This site poses a mixed chemical problem. A helical surface bearing leucine, phenylalanine and tryptophan lies beside polar loops rich in carboxylates, and a single binder has to accommodate both. The target is a GRF-type domain-containing protein from Triticinae, possibly just one domain of it, and the binder is a 119-residue nanobody. All structures and binding effects here are computed, and however plausible, none has been measured.

Target sequence: MVSWSEGSSSSSSDDESVTSQLPRTIPCYEWSGIAHELSSRCLHREPCLRLVAFDSTDTGRRFLACAEEKAELKCNYLEWVDPEWSLALQFCLTELWSMYDKEKTRTG

Starting nanobody: QVQLVESGGGLVQPGGSLRLSCAASGSTSKIFRMGWYRQAPGEQRESVASMFMDISIDYADSVKGRFTISRDNAKNTVALQMNSLKPEDTAVYYCHAGRLGRRDTLDYWGQGTQVTVSS

Predicted complex (target, then binder):
């Protein structure tokens, strides 16, 4: 089912640019903890932390990042395990985020 | 940001043909819909033809069988082949693109190109 949104003229410059910040995450039992078994290493040459993105169109993608707990020592290493989703799936995620945001705003 | 540039409009006799083209530039990797709308004087803007990704194409009933939307190899360019044109097709034609934002969709419009069908 495809939604046609043709009545709204938007000149918004919503930020879709690539960012170097790590995605927001969601806990996932199946993909968590330090990946000692993988050869991937962060910029400190240490094993990476397993994380799952909960952020925009990357929601659900597994990735590896610096495991350093001290924020001032944490590097910005990011290695995606899952590929970028298809455009169709990205569209679905965008719609879900929009619905979530509207409901959050309505219920405060 | 997405910029849309239309071309191909003009004056044509009834029964004639025109081909409109629209090129998208800028942040185009997340465009999920491209299409054509039109607006005649004193009327609301209406959808003419729309292409949703590589999945589906929709046409207004008034243009089915006469107009064909297509995409160039670059995927960021769409064309509207308009055949068997009628005076009722006279309008400003606008290119439209729907793009994914971070948490919602965004709409972008071209400046419009005039199509005039008159005897």
């Amino acid at each position: 089912m495809v939604s046609w949104s043709e009545g709204s003229s938007s000149s918004s410059s919503d930020d879709e640019s690539v960012t170097s910040q790590l995605p927001r995450t969601i806990p996932c039992y199946e993909w968590s903890g330090i990946a000692h078994e993988l050869s991937s290493r962060c910029l400190h040459r240490e094993p990476c932390l397993r994380l799952v993105a909960f952020d925009s169109t990357d929601t659900g993608r597994r990735f590896l990042a610096c495991a350093e707990e001290k924020a001032e020592l944490k590097c910005n290493y990011l290695e995606w395990v899952d590929p970028e989703w298809s455009l169709a799936l990205q569209f679905c995620l965008t719609e879900l985020w929009s619905m979530y945001d509207k409901e959050k705003t309505r219920t405060g | 940001q997405v910029q849309l540039v239309e071309s191909g409009g003009g004056l044509v006799q009834p029964g004639g043909s025109l081909r409109l083209s629209c090129a998208a530039s800028g942040s185009t990797s997340k465009i999920f819909r491209m299409g054509w709308y039109r607006q005649a004087p004193g009327e609301q803007r209406e959808s003419v033809a729309s292409m949703f990704m590589d999945i589906s194409i929709d046409y207004a009933d008034s243009v089915k069988g006469r107009f064909t939307i297509s995409r160039d190899n670059a995927k960021n360019t769409v064309a509207l082949q308009m055949n068997s044109l009628k005076p009722e097709d006279t309008a400003v034609y606008y290119c439209h693109a729907g793009r994914l934002g971070r948490r919602d969709t965004l709409d972008y419009w071209g400046q419009g190109t005039q199509v005039t069908v008159s005897s």

Residues are numbered sequentially along each chain, not by an antibody scheme. At the start, the binder's Phe32 (CDR1), Phe52 and Met53 (CDR2), and Leu100 (CDR3) gather around the target's Phe91, while the CDR3 arginines reach its charged residues. Each step modifies the baseline, the best design so far, which is initially this sequence. Substitutions are always in the binder.

## Step 1: positions 31 and 50

Ile31 to Pro and Ser50 to Arg on the binder: predicted binding far down against the baseline. Ile31 in CDR1 only grazes the target's Leu87, and Ser50 in CDR2 has no consistent partner. The variant cannot be placed reliably, and those sparse contacts do not explain why. Proline's backbone constraint or arginine's bulk may disturb the loops.

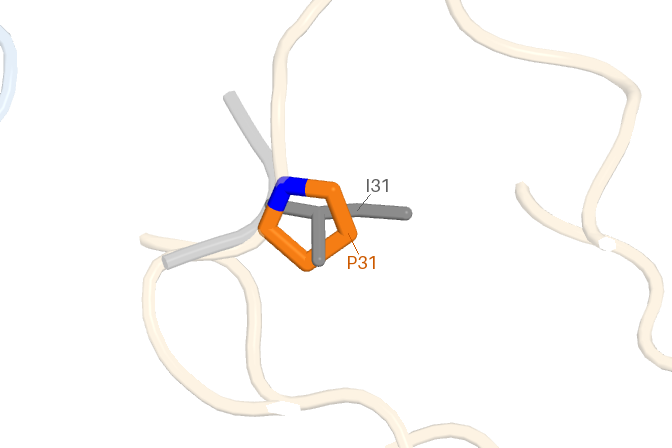
Ile31 to Pro, overlaid on the earlier pose, with the old side chain gray and the new one orange; target residues, blue in close-ups, are too distant to appear. These views use one predicted model apiece and draw its polar contacts as dashes; the text goes by what most predictions agree on, which may be fewer bonds.

## Step 2: positions 30 and 50

Against this target, the variant with Lys30 to Arg and Ser50 to Trp is predicted to be a far worse binder than the baseline. Lys30 in CDR1 hydrogen-bonds to the target's Gln90, which arginine could also do in principle, but no dependable pose emerges. Both large replacements for Ser50 accompany steep losses, suggesting limited room, although neither is isolated.

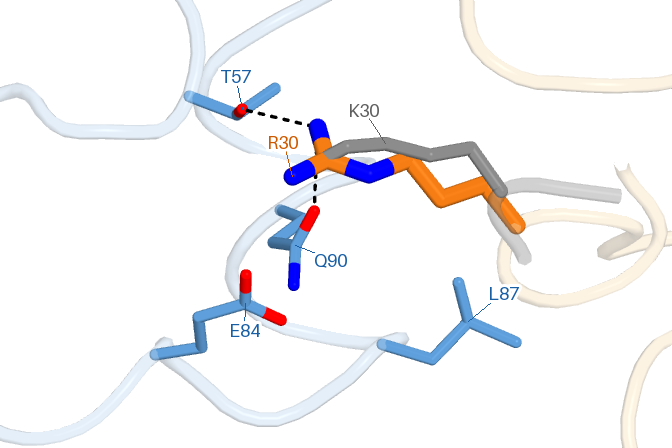
Lys30 to Arg, with the target's Thr57, Glu84, Leu87 and Gln90.

## Step 3: positions 29 and 52

Given Ser29 to Gly and Phe52 to Val, the model expects greatly diminished binding. Ser29 in CDR1 just brushes the target's Leu87, whereas Phe52 rests against its Phe91. The variant's placement is uncertain. Losing that aromatic pairing is a plausible cause, though glycine may also loosen CDR1.

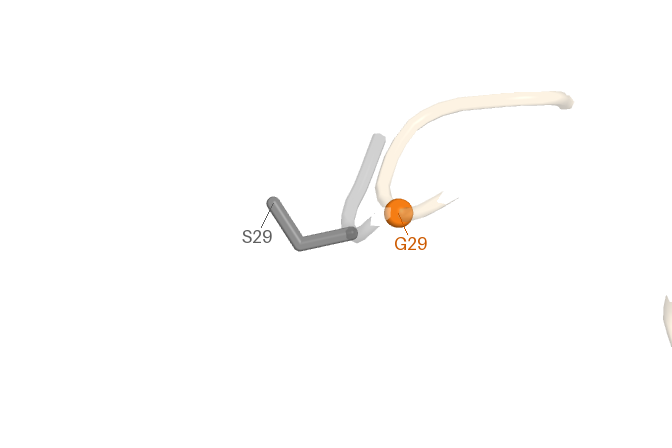
Ser29 to Gly, with no target residue near enough to draw.

## Step 4: positions 103 and 107

Arg103 to Asp and Asp107 to Leu, both in CDR3: computed binding sharply down. Arg103 lies against the target's Trp97, makes a backbone hydrogen bond with Ser98 and salt-bridges to Asp101, though it sits near the target's positive Arg24 and Lys104. Asp107 has no lasting contact. No credible complex results, perhaps because aspartate at 103 would repel Asp101 and cover little of Trp97.

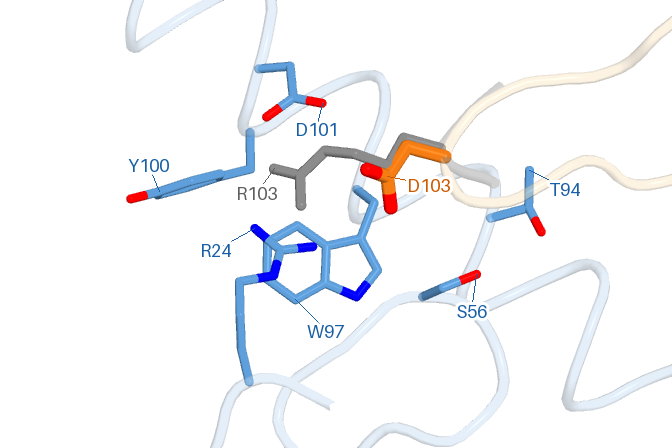
Arg103 to Asp, with target residues including Arg24, Trp97 and Asp101.

## Step 5: positions 103 and 104

The variant with Arg103 to Phe and Asp104 to Lys is predicted to be a better binder than the baseline. Phe103 gives up the salt bridge and the like-charge neighbors, keeps the target's Trp97 and Ser98 contacts, and lies against Arg24 and Ser56. Position 104 stays marginal, skimming the target's Thr94 and Ser98 before, and Ser13 and Thr94 after. The binder repositions, bringing its Thr105 onto Phe91.

An aromatic ring can sit comfortably beside arginine, and replacing a negative charge with a positive one should suit the acidic loop nearby. Either could contribute, and both substitutions enter the baseline.

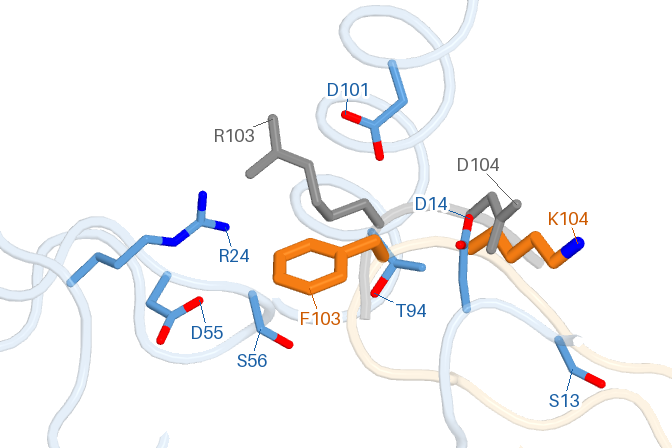
Arg103 to Phe and Asp104 to Lys, with target residues including Ser13, Arg24, Ser56 and Thr94.

## Step 6: positions 103 and 105

With Phe103 to Leu and Thr105 to Leu, the model expects much weaker binding. Leu103 retains only the target's Trp97, losing Arg24, Ser56 and the backbone bond to Ser98. Leu105 extends from Phe91 to Thr94 and Glu95, while the binder's Leu100 loses Thr94. The added contact at 105 apparently cannot offset these losses, and may itself displace Leu100.

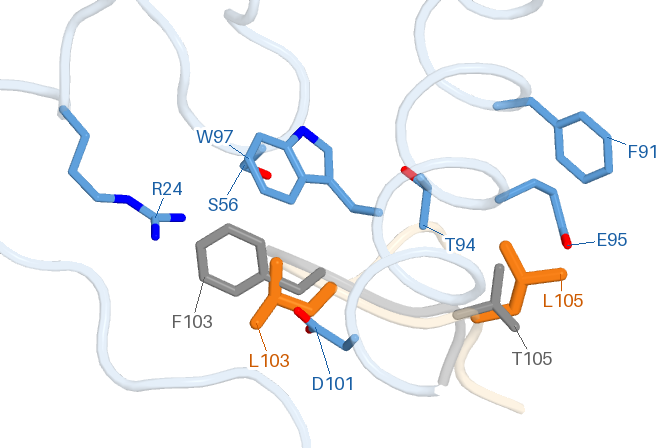
Phe103 to Leu and Thr105 to Leu, with target residues including Arg24, Phe91, Thr94, Glu95 and Trp97.

## Step 7: positions 32 and 103

Phe32 to Leu and Phe103 to Ile on the binder: predicted binding far down. In the baseline, Phe32 covers the target's Leu87 and Phe91, and Phe103 spans Arg24, Ser56 and Trp97. The variant finds no convincing orientation. Both replacements are hydrophobic, so the missing ingredient may be the reach and flat face of a ring.

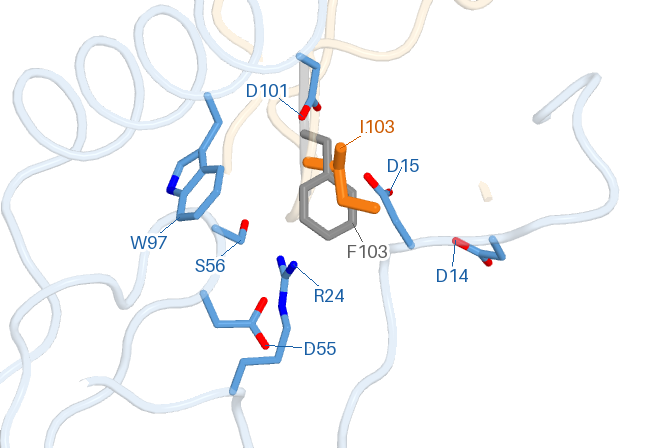
Phe103 to Ile, with target residues including Arg24, Ser56 and Trp97.

## Step 8: positions 103 and 104

The variant with Phe103 to Arg and Lys104 to Arg is modelled as about as good a binder as the baseline, which stays in place. Arg103 recovers the salt bridge to the target's Asp101, along with the unfavorable proximity to Arg24. In an adjusted pose, Arg104 salt-bridges to Asp15, and the binder's Arg102 settles against Ser56. Phenylalanine is thus not indispensable at 103, and the charge reversal at 104 may account for part of the gain in step 5.

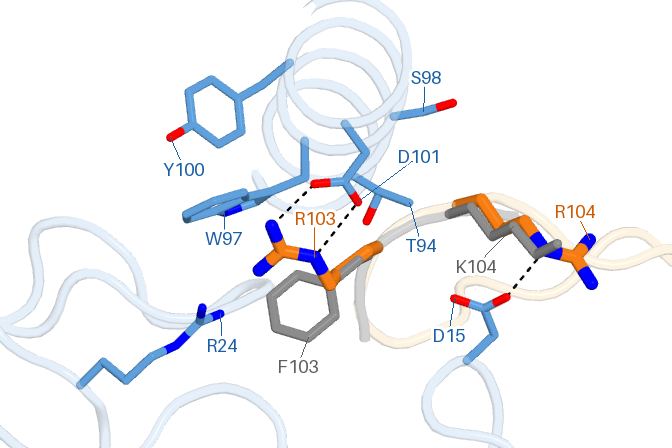
Phe103 to Arg and Lys104 to Arg, with target residues including Asp15, Arg24, Trp97 and Asp101.

## Step 9: positions 32 and 106

Given Phe32 to Val and Leu106 to His, the model expects diminished binding. Val32 keeps the target's Leu87 but no longer reaches Phe91. In CDR3, where Leu106 has no regular partner, histidine hydrogen-bonds to Asp15 and touches Glu16. As the binder moves, its Phe103 trades Arg24 for Asp15 and its Thr105 leaves Phe91. The polar gains seem insufficient to pay for uncovering Phe91.

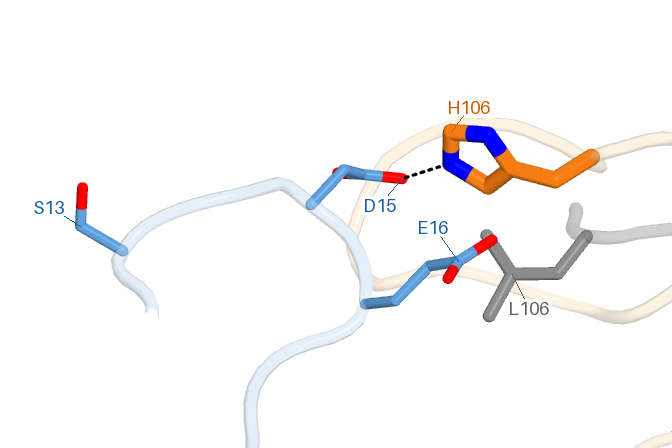
Leu106 to His, with the target's Ser13, Asp15 and Glu16.

## Step 10: positions 32 and 103

Phe32 to Glu and Phe103 to Val: computed binding steeply down, with no trustworthy placement. Glutamate would put a charge against the target's nonpolar Leu87 and Phe91, and valine is probably too short to bridge Arg24 and Trp97. Either could be responsible.

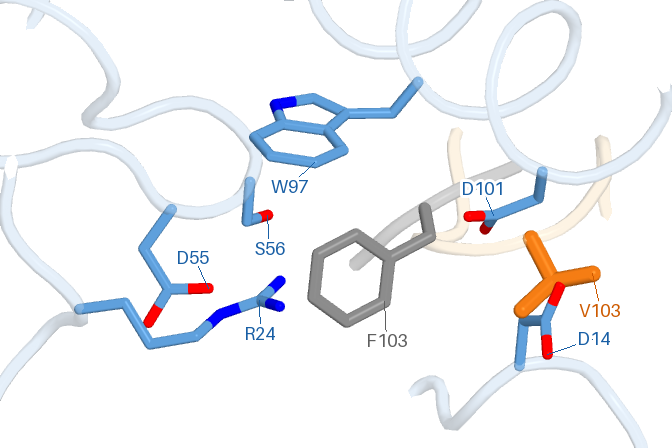
Phe103 to Val, overlaid on the earlier pose, with target residues including Arg24, Ser56 and Trp97.

## Step 11: positions 102 and 104

The variant with Arg102 to Lys and Lys104 to Trp is predicted to be a far worse binder than the baseline. Arg102 in CDR3 salt-bridges to the target's Asp55, lies along Asp15, and makes backbone hydrogen bonds with Asp15 and Ser56. In the altered pose, Lys102 keeps only the Ser56 bond, and Trp104 scarcely reaches Thr94. Arginine's broad guanidinium group may matter beyond its charge, though the lost charge at 104 confounds the comparison.

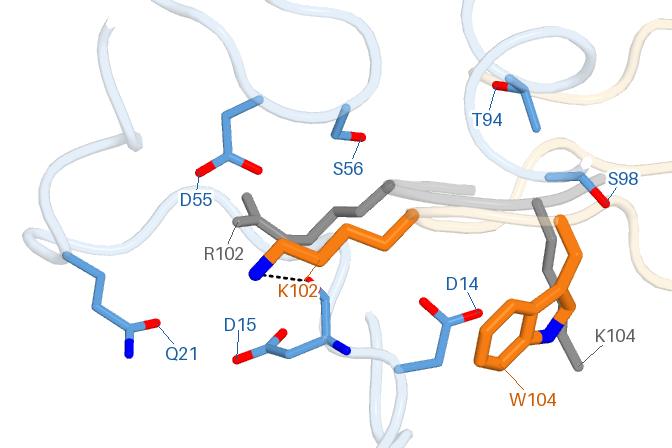
Arg102 to Lys and Lys104 to Trp, with target residues including Asp15, Asp55, Ser56 and Thr94.

## Step 12: positions 103 and 106

For Phe103 to Trp and Leu106 to Tyr, the model expects greatly reduced binding. Trp103 keeps the target's Arg24, Ser56 and Trp97 and adds Asp55, but the backbone bond to Ser98 disappears. Tyr106 picks up Asp14. The larger rings may push CDR3 out of register, although the contacts only partly explain so large a drop.

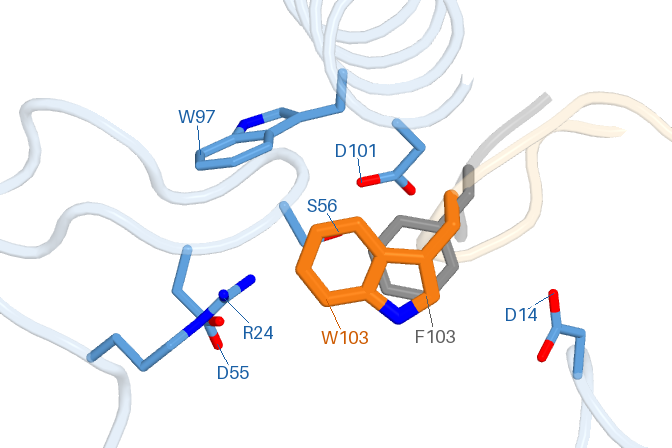
Phe103 to Trp, with target residues including Arg24, Asp55, Ser56 and Trp97.

## Step 13: positions 103 and 108

Phe103 to Tyr and Tyr108 to Gln on the binder: predicted binding up against the baseline. Tyr103 hydrogen-bonds to the target's Arg24 and Asp55 while preserving the Ser56, Trp97 and Ser98 contacts. At the end of CDR3, Gln108 loses the hydrogen bond that tyrosine makes to Glu16. A hydroxyl that both donates and accepts suits the opposite charges around 103 and is the likelier source of the gain, though it is not tested alone. Both substitutions are carried forward.

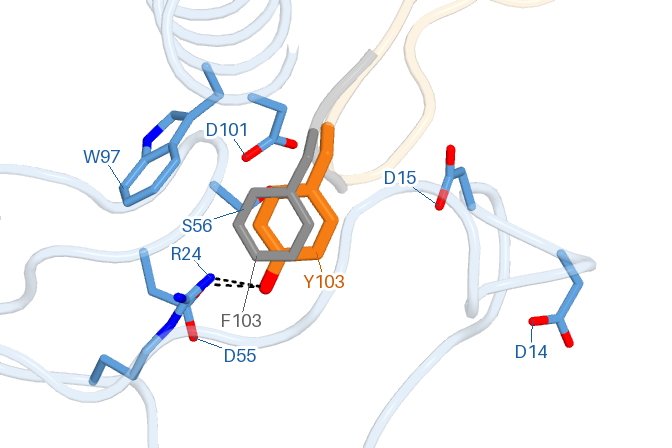
Phe103 to Tyr, with target residues including Arg24, Asp55, Ser56 and Trp97.

## Step 14: positions 52 and 101

The variant with Phe52 to Trp and Gly101 to Arg is predicted to bind far less well than the baseline, and its pose is unresolved. Phe52 meets the target's Phe91, while Gly101 in CDR3 only skims Asp15 and Thr94. Tryptophan may overfill the contact, or the loop may need glycine's flexibility more than another positive charge.

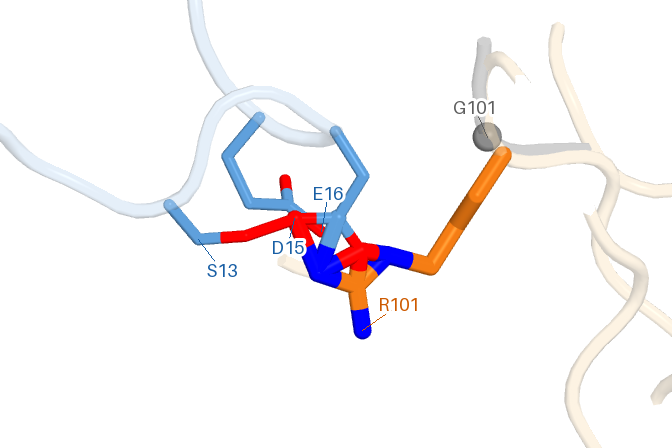
Gly101 to Arg, with the target's Ser13, Asp15 and Glu16.

## Step 15: positions 100 and 102

Given Leu100 to Phe and Arg102 to His, the model expects much poorer binding and offers no firm placement. Leu100 nestles among the target's Gln90, Phe91 and Thr94, where a rigid ring may not fit. Histidine, shorter and mostly neutral, is unlikely to reproduce the Arg102 contacts with Asp15, Thr19, Asp55 and Ser56.

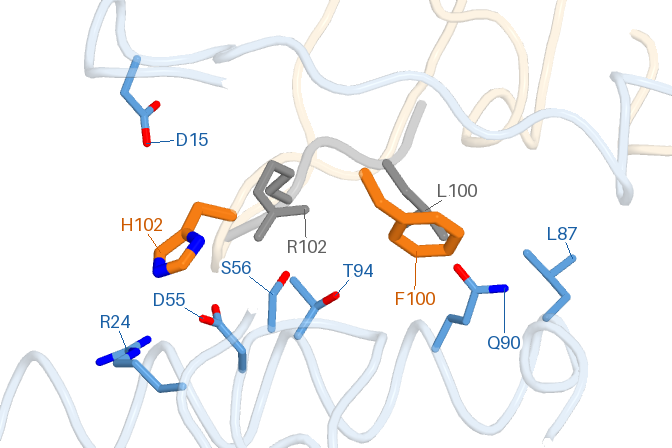
Leu100 to Phe and Arg102 to His, with target residues including Asp15, Asp55, Gln90 and Thr94.

## Step 16: positions 52 and 105

Phe52 to Leu and Thr105 to Asp: modelled binding far down. Both original residues touch the target's Phe91, and without them the binder has no well-defined pose. Removing a ring and bringing a carboxylate up to this nonpolar surface could each be costly.

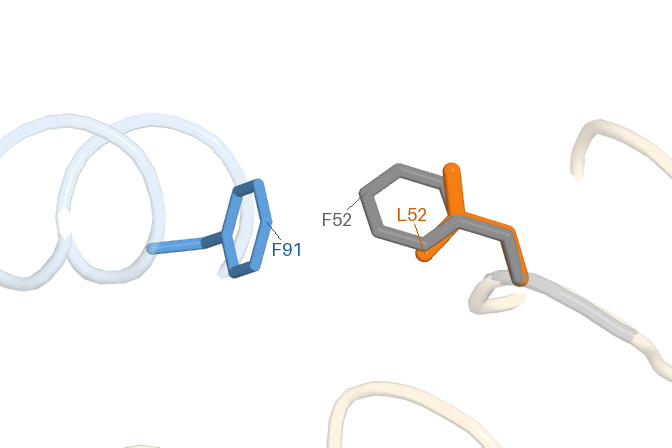
Phe52 to Leu, overlaid on the earlier pose, with the target's Phe91.

## Step 17: positions 102 and 104

The variant with Arg102 to Leu and Lys104 to His is predicted to be a far worse binder than the baseline. Arg102 salt-bridges to the target's Asp55, and Lys104 in this baseline pairs with Asp15. Neither replacement holds a persistent contact, and the binder moves, taking its Leu106 off Glu16. Losing the positive charges probably releases the acidic loops.

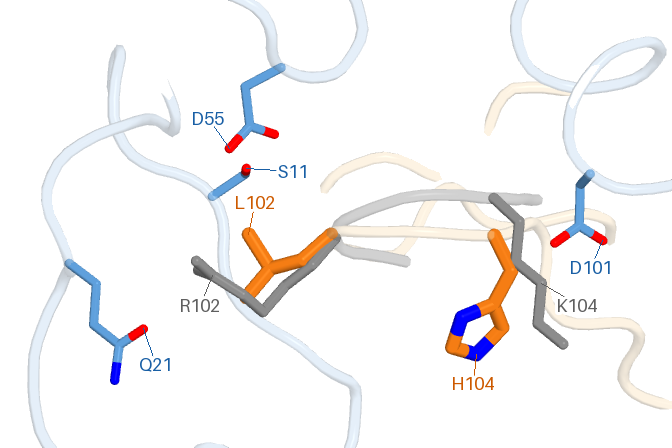
Arg102 to Leu and Lys104 to His, with the old binder overlaid on the new pose and the target's Ser11, Gln21, Asp55 and Asp101.

## What this target wants

The best design overall comes from step 13 and differs from the start by Arg103 to Tyr, Asp104 to Lys and Tyr108 to Gln. It is predicted to bind far better than the starting nanobody, with moderate confidence in the interface.

Final nanobody: QVQLVESGGGLVQPGGSLRLSCAASGSTSKIFRMGWYRQAPGEQRESVASMFMDISIDYADSVKGRFTISRDNAKNTVALQMNSLKPEDTAVYYCHAGRLGRYKTLDQWGQGTQVTVSS

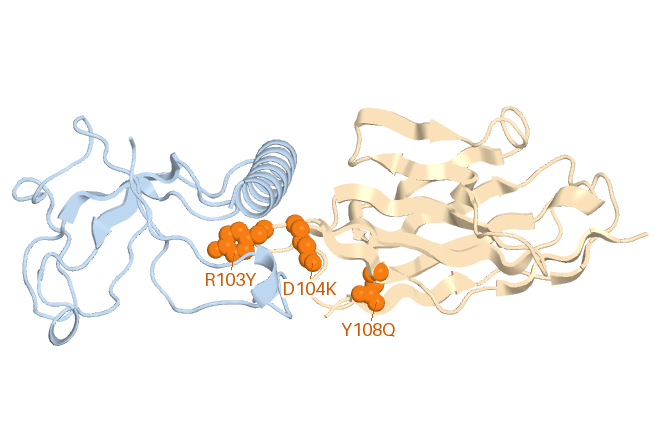
The final complex, with the target pale blue, the binder pale orange and the side chains that differ from the start as orange spheres.

Because substitutions come in pairs, the preferences at single positions remain inferences. On the helical surface, the predictions favor keeping the binder's Phe32, Phe52, Met53, Leu100 and Thr105 around the target's Phe91, with Lys30 bonding to Gln90. Toward the acidic loops, they favor arginine at 102 for Asp55 and lysine or arginine at 104 for Asp15, alongside the untested Arg99 pairing with Glu16. At 103 they favor tyrosine, which lies against Trp97, hydrogen-bonds to Arg24 and Asp55, and preserves the backbone bond to Ser98. Phenylalanine and arginine appear workable there too.

The predictions argue against aliphatic residues, aspartate or tryptophan at 103, replacing Arg102 even with lysine, resizing the side chains around Phe91 or putting acids beside it, and adding bulk at 50 or 101.